Editing a nanobody against a bacterial thioredoxin-like protein

The target is a bacterial thioredoxin-like fold domain-containing protein.

Target sequence: MKILVMGPGCPKCEQAEKTVRDAVAEAGIAADIEKVKDFQEIAKYGVFSTPAVVIDGEVKVVGKAPSKKDVLGWLK

Starting nanobody, numbered sequentially along the chain: QVQLQESGGGLVQPGSSLRLSCAASGFTDDDGPMHWVRQAPGKGPEWVSIIEDDGDYTNYATSVKGRFSISRDNPSKTLYLQMNSLRPEDSAVYYCARPDPENKKDTKNPLEMGYRGQGTQVTVSS

Computed backbone of the complex, before any changes:
């Protein structure tokens, strides 16, 4: 499972990354979590608001930090 | 009703400067980033620049970095693109664009980002 957390380092983006990491640890799954900070790269994924979370190529949320409950639901 | 209108395009010589404006109306707040996107004849659309809602974060496509500067004036709901050292390859229709926060669709085409105007033509030719 490949998880991208997108954002240039704003507080919402830092919160999103923490929430994703916490949910993956709670779920006990093997995931490759990568942060994408450069908006030139972010735009290539069709994302134009941050924070964003992309799981296995599928955009899960755009423009807000997800809740841990949301992320746990996506990991199933 | 949400409206975006670009202006300030024209025909200029290489090395010239132009400043594009984008007037926004019908938005209830200033939330969200704004972008510039361009499309040259016979080419796919190209993302150019972003500015976040507070103006503290900006970024640019590699092809324009160091030459273009994005800014916004939130009280007047106006977005700007200062284009310096213009080159023939900068010739395109330039659009301002804003993601729709209620439409969570991703898109590979930056011209399909929520809202955009009708565009303003920039032509750089000797």
């Amino acid at each position: 499972m490949k998880i991208l957390v997108m954002g240039p380092g704003c507080p919402k983006c830092e919160q999103a990354e923490k929430t994703v990491r916490d949910a993956v640890a709670e779920a006990g799954i093997a995931a490759d979590i990568e942060k994408v900070k450069d908006f030139q790269e972010i735009a290539k994924y069709g994302v134009f608001s941050t924070p964003a979370v992309v799981i296995d190529g599928e955009v899960k949320v755009v423009g807000k930090a997800p809740s841990k409950k949301d992320v746990l639901g996506w990991l199933k | 009703q949400v409206q975006l209108q670009e202006s300030g395009g024209g025909l200029v010589q290489p090395g010239s400067s132009l400043r594009l404006s984008c007037a926004a109306s019908g938005f209830t707040d200033d939330d969200g980033p704004m972008h510039w996107v361009r499309q040259a004849p016979g080419k796919g659309p190209e993302w150019v620049s972003i500015i976040e809602d507070d103006g503290d974060y900006t970024n640019y496509a590699t092809s324009v970095k160091g030459r273009f500067s994005i800014s916004r004036d939130n009280p007047s709901k106006t977005l700007y693109l200062q284009m310096n050292s213009l080159r023939p390859e900068d010739s395109a229709v330039y659009y301002c664009a804003r993601p729709d926060p209620e439409n969570k669709k991703d898109t590979k085409n930056p011209l399909e980002m929520g809202y955009r105007g009708q565009g303003t033509q920039v032509t750089v030719s000797s």

All structures and effects on binding here are computed predictions, not measurements.

Round 1. The binder's H35, in CDR1, rests against target F39 and F48 and hydrogen-bonds to the F48 backbone. What does H35->M do?

Result: Predicted affinity falls, and the start remains the baseline. The model cannot place the variant reliably, but methionine's inability to replace histidine's hydrogen bond is a plausible cause.

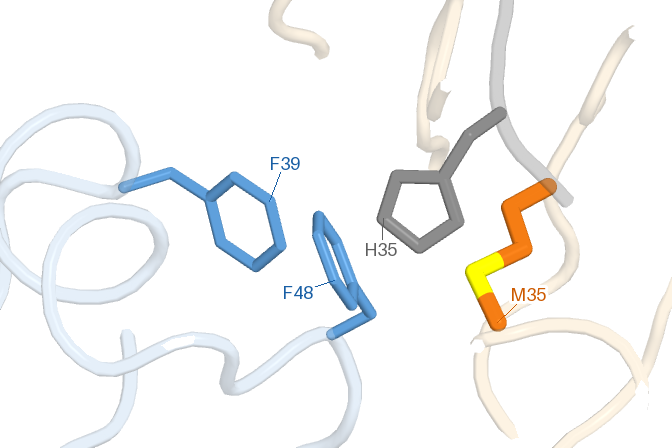
H35->M, with the old side chain gray, the new one orange, and target F39 and F48 blue. Dashes in these pictures mark polar contacts in a single prediction; the description keeps to bonds found in a majority of the models.

Round 2. In CDR3, T107 lies against target F48. How does T107->L fare?

Result: Computed binding holds steady, and the edit is not kept. Leucine still meets F48, and its backbone hydrogen-bonds to that of target G46. Binder K104 also loses a like-charge encounter with target K64, with no net benefit.

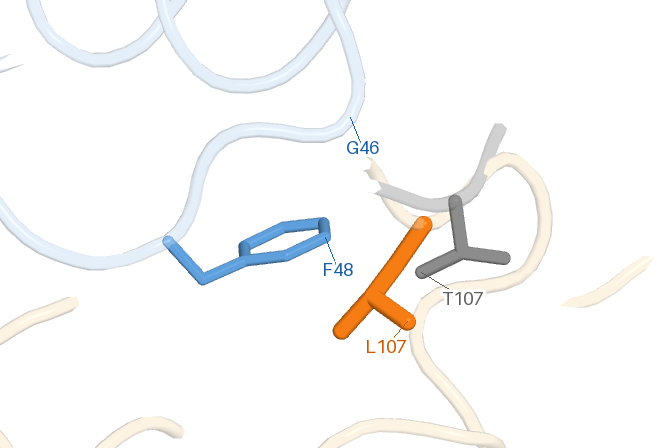
T107->L beside target G46 and F48.

Round 3. M113 in CDR3 also touches target F48. What follows from M113->Y?

Result: The variant ranks lower, so methionine stays. No dependable pose emerges; the rigid ring may fit poorly where a flexible chain sat.

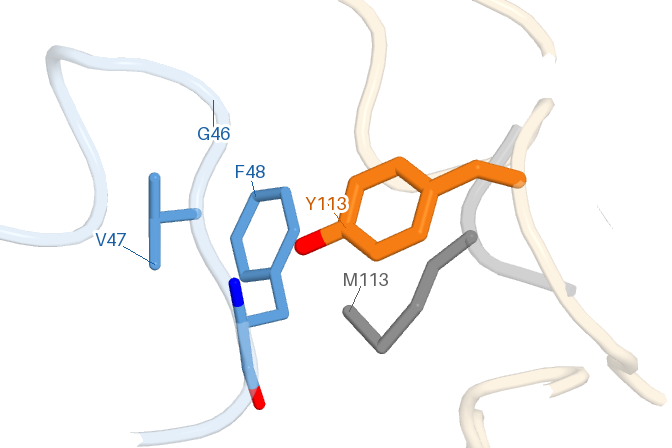
M113->Y laid onto the earlier design's pose, near target G46, V47 and F48.

Round 4. E52 in CDR2 hydrogen-bonds to target T50. What happens with E52->M?

Result: The edit is predicted to boost binding and joins the baseline. Methionine trades the bond for packing against target P8, and the backbone of binder Y60 gains a hydrogen bond to target Q40. A nonpolar chain probably suits the proline ring better than a charge that is costly to shield from water.

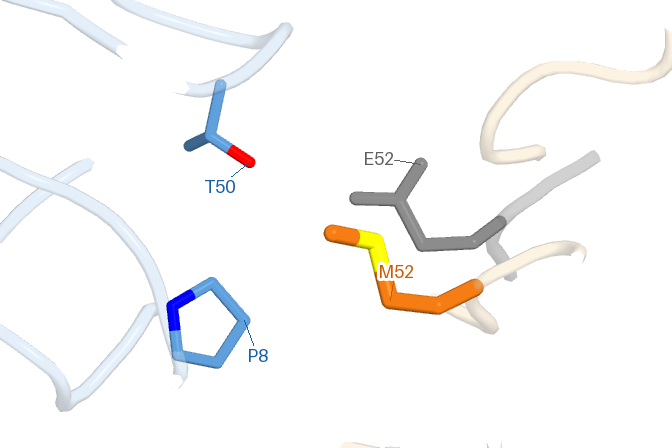
E52->M with target P8 and T50.

Round 5. D54 in CDR2 has no consistent contact with the target. Does D54->R matter?

Result: Predicted affinity rises, and R54 is carried forward. Arginine finds no lasting partner either, so the contacts do not explain the gain.

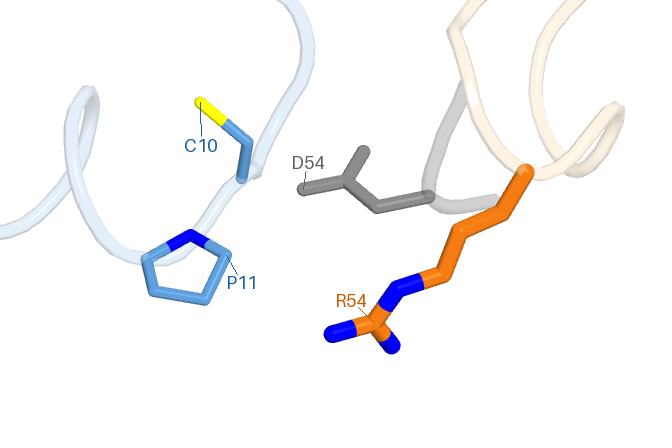
D54->R near target C10 and P11.

Round 6. G32 in CDR1 has no regular target contact, while K104 in CDR3 lies against target V62 and G63 and hydrogen-bonds to the G63 backbone. What do G32->D and K104->R do together?

Result: Computed binding goes up, and both enter the baseline. D32 hydrogen-bonds to target S49, R104 keeps lysine's packing without its bond, and binder P99 leaves target F48. The new polar contact may help, but neither edit can be credited alone.

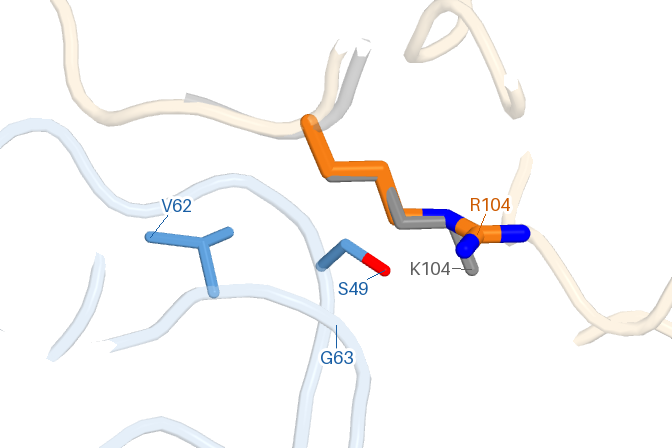
K104->R with target S49, V62 and G63.

Round 7. Binder T107 now touches target F48 and shares a backbone hydrogen bond with target G46. What is the effect of T107->P?

Result: The variant ranks far lower and is dropped. Proline only grazes G46 and F48. Binder D32 and R104 lose their contacts, though P99 and P101 gain some. Lacking a backbone NH and restricting the chain, proline probably reshapes the loop.

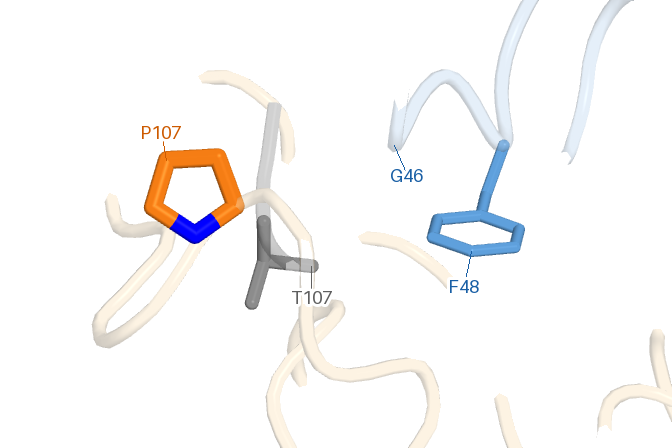
T107->P beside target G46 and F48.

Round 8. E102 in CDR3 makes no sustained contact with the target. How does E102->D compare?

Result: Predicted affinity is about unchanged, and the baseline stands. Aspartate keeps the charge and likewise has no partner, so the interface presumably feels little difference.

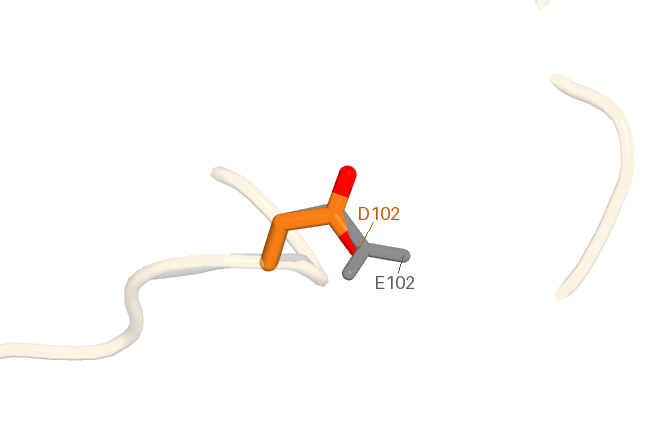
E102->D, with no target residue close enough to draw.

Round 9. Binder R104 rests on target V62 and G63. What comes of R104->I?

Result: Computed binding goes down sharply, so arginine stays. Isoleucine meets target V61 and V62, but binder D106 leaves target V59, and the bonds from binder D32 and T107 to target S49 and G46 disappear. A short, branched side chain may seat the loop differently.

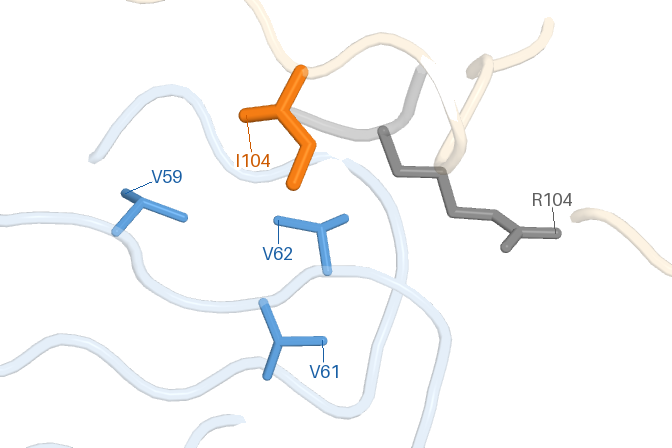
R104->I near target V59, V61 and V62, with the old binder laid onto the new pose.

Round 10. Binder T107 still touches target F48 and bonds to the target's G46 backbone. What does T107->L do on the present baseline?

Result: Predicted affinity falls steeply, and threonine is retained. Leucine now hardly reaches either residue, and contacts from binder D32, R104 and D106 to target S49, G63 and V59, respectively, vanish. The same edit is neutral in round 2, suggesting that the intervening edits leave the loop less able to accommodate it.

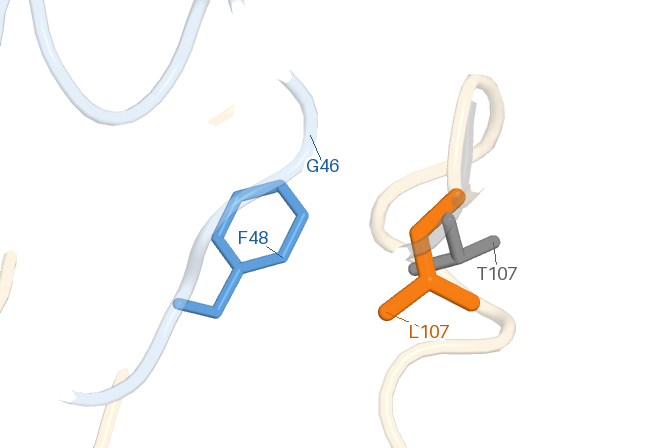
T107->L with target G46 and F48.

Round 11. I50 in CDR2 sits against target F39. How does I50->W rank?

Result: It ranks much lower and is set aside. Tryptophan reaches target P8 as well as F39, but binder Y57 loses its bond to the F39 backbone, and a backbone bond to target Q40 passes from binder Y60 to T62. The large ring probably crowds its neighbours.

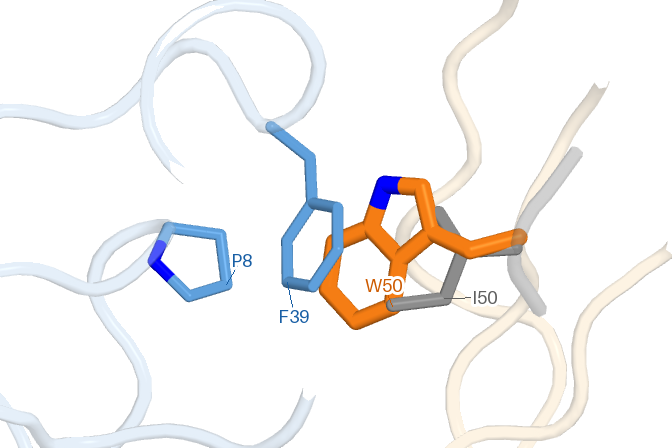
I50->W beside target P8 and F39.

Round 12. Binder D106 leans on target V59, and binder T107 engages target G46 and F48. What happens when D106->R accompanies T107->P?

Result: The pair is predicted to diminish binding greatly, and neither is kept. R106 touches G46 and V59 and bonds to the target's Y45 backbone, while P107 retains F48 but loses the G46 bond. Given round 7, proline could account for the drop; arginine's own effect is unknown.

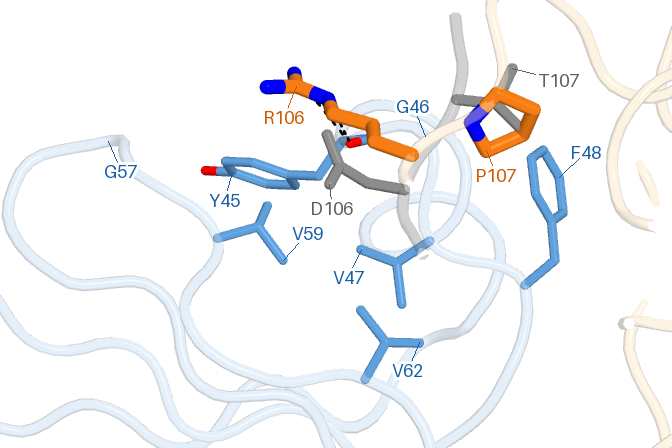
D106->R and T107->P among target residues including Y45, G46, F48 and V59.

Round 13. Binder I50 touches target F39, while Y57 in CDR2 covers target P8 and F39 and hydrogen-bonds to the backbone at target K37 and F39. What do I50->L and Y57->F bring?

Result: This variant is far less likely to bind, by the model, and the baseline holds. L50 still meets F39, but F57 keeps only P8, and the backbone bond to target Q40 again shifts from binder Y60 to T62. The missing tyrosine hydroxyl is a likely cause, though leucine may contribute.

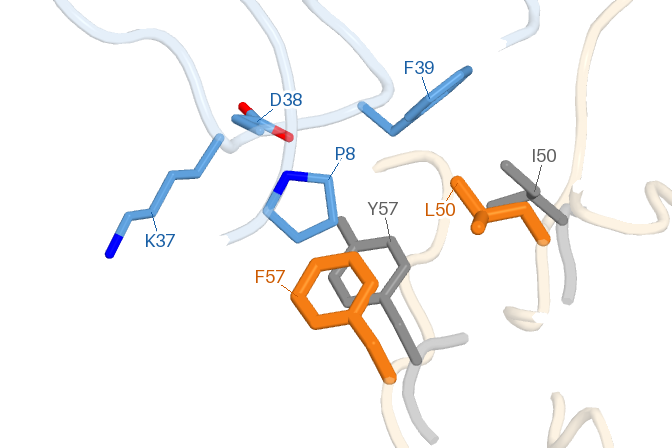
I50->L and Y57->F with target P8, K37, D38 and F39.

Round 14. K105 in CDR3 only brushes target G46 and V62. What does K105->W change?

Result: Computed binding goes far down, so lysine remains. Tryptophan settles against V62, while binder D32 loses its bond to target S49. These small changes do not readily explain so large a fall.

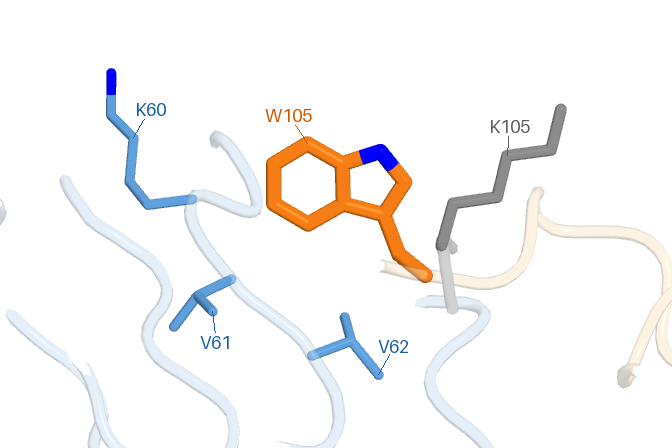
K105->W near target K60, V61 and V62.

Round 15. Binder D32 hydrogen-bonds to target S49. How does the design respond to D32->Y?

Result: Predicted affinity falls, and aspartate stays. Tyrosine has no stable contact, and CDR3 exchanges several of its own, losing the bond to target G46. A small hydrogen-bond acceptor seems to suit this spot better than a bulky ring.

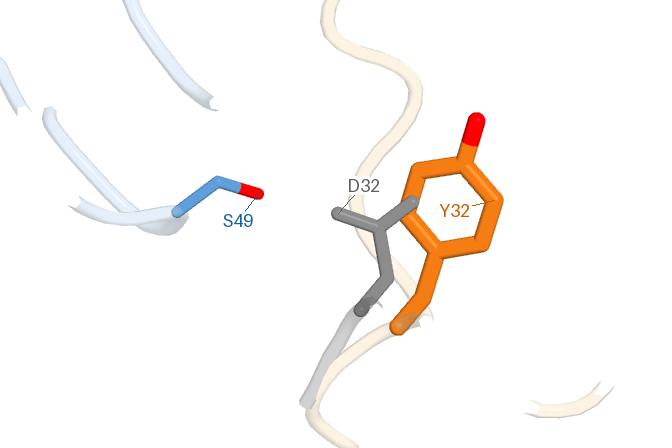
D32->Y near target S49.

Round 16. Binder M113 lies against target F48. Where does M113->V leave the design?

Result: It ranks far below the baseline and is discarded. Valine still touches F48, so the contacts offer no clear explanation. Together with round 3, this suggests that methionine's length and flexibility matter.

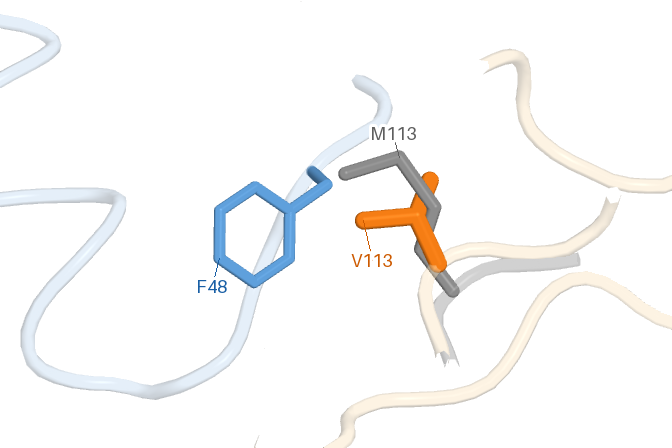
M113->V beside target F48.

Round 17. Binder R104 contacts target V62 and G63. What is the outcome of R104->Y?

Result: Computed binding stays roughly level, and arginine is kept. Tyrosine lies against target V59 and V62 and bonds to the target's G46 backbone, while binder M52, P99 and P101 gain packing. These gains may offset the contacts lost by binder D32 and T107.

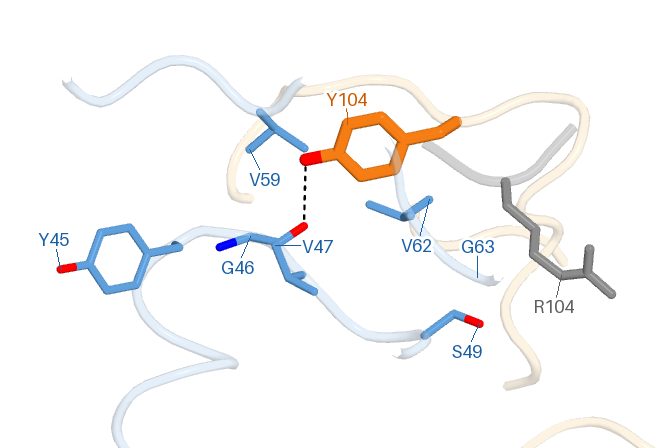
R104->Y among target residues including G46, V59, V62 and G63.

The best design is the baseline from round 6, carrying G32->D, E52->M, D54->R and K104->R. It ranks far higher than the start, and its predicted interface is moderately confident.

Final sequence: QVQLQESGGGLVQPGSSLRLSCAASGFTDDDDPMHWVRQAPGKGPEWVSIIMDRGDYTNYATSVKGRFSISRDNPSKTLYLQMNSLRPEDSAVYYCARPDPENRKDTKNPLEMGYRGQGTQVTVSS

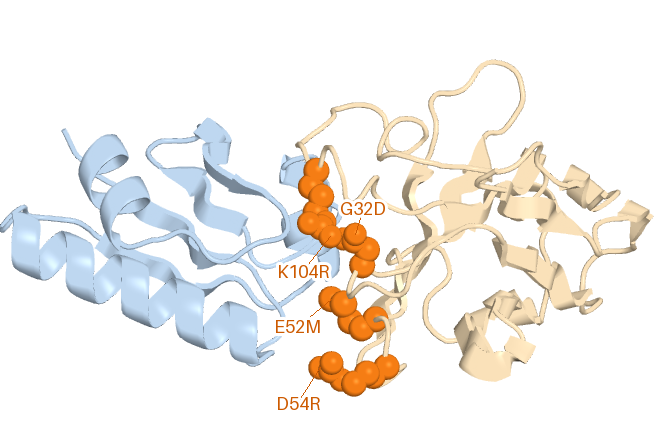
The final complex, with the target pale blue, the binder pale orange, and side chains that differ from the start as orange spheres.

The predictions favor a binder that surrounds the target's F39 and F48. Binder H35 and framework W47 touch both, I50 and Y57 add to F39, and T107, P110 and M113 gather around F48. Polar contacts border this core: binder D31 forms a salt bridge with target K12, binder N59 bonds to target D38, and binder Y60 and T62 bond to target Q40.

Among the binder positions edited, the model prefers side chains that can bond to the target's backbone at 35 and probably 57, flexible methionines at 52 and 113, and aspartate over tyrosine at 32. Arginine outranks aspartate at 54 for unclear reasons. Position 104 accepts a long side chain with a polar end, either arginine or tyrosine, and threonine is the safest choice at 107.

The predictions disfavor tryptophan at 50 or 105, short branched residues at 104 or 113, tyrosine at 113 and proline at 107. An added contact can cost others nearby, and an edit tolerated on one baseline may sharply diminish predicted binding on another.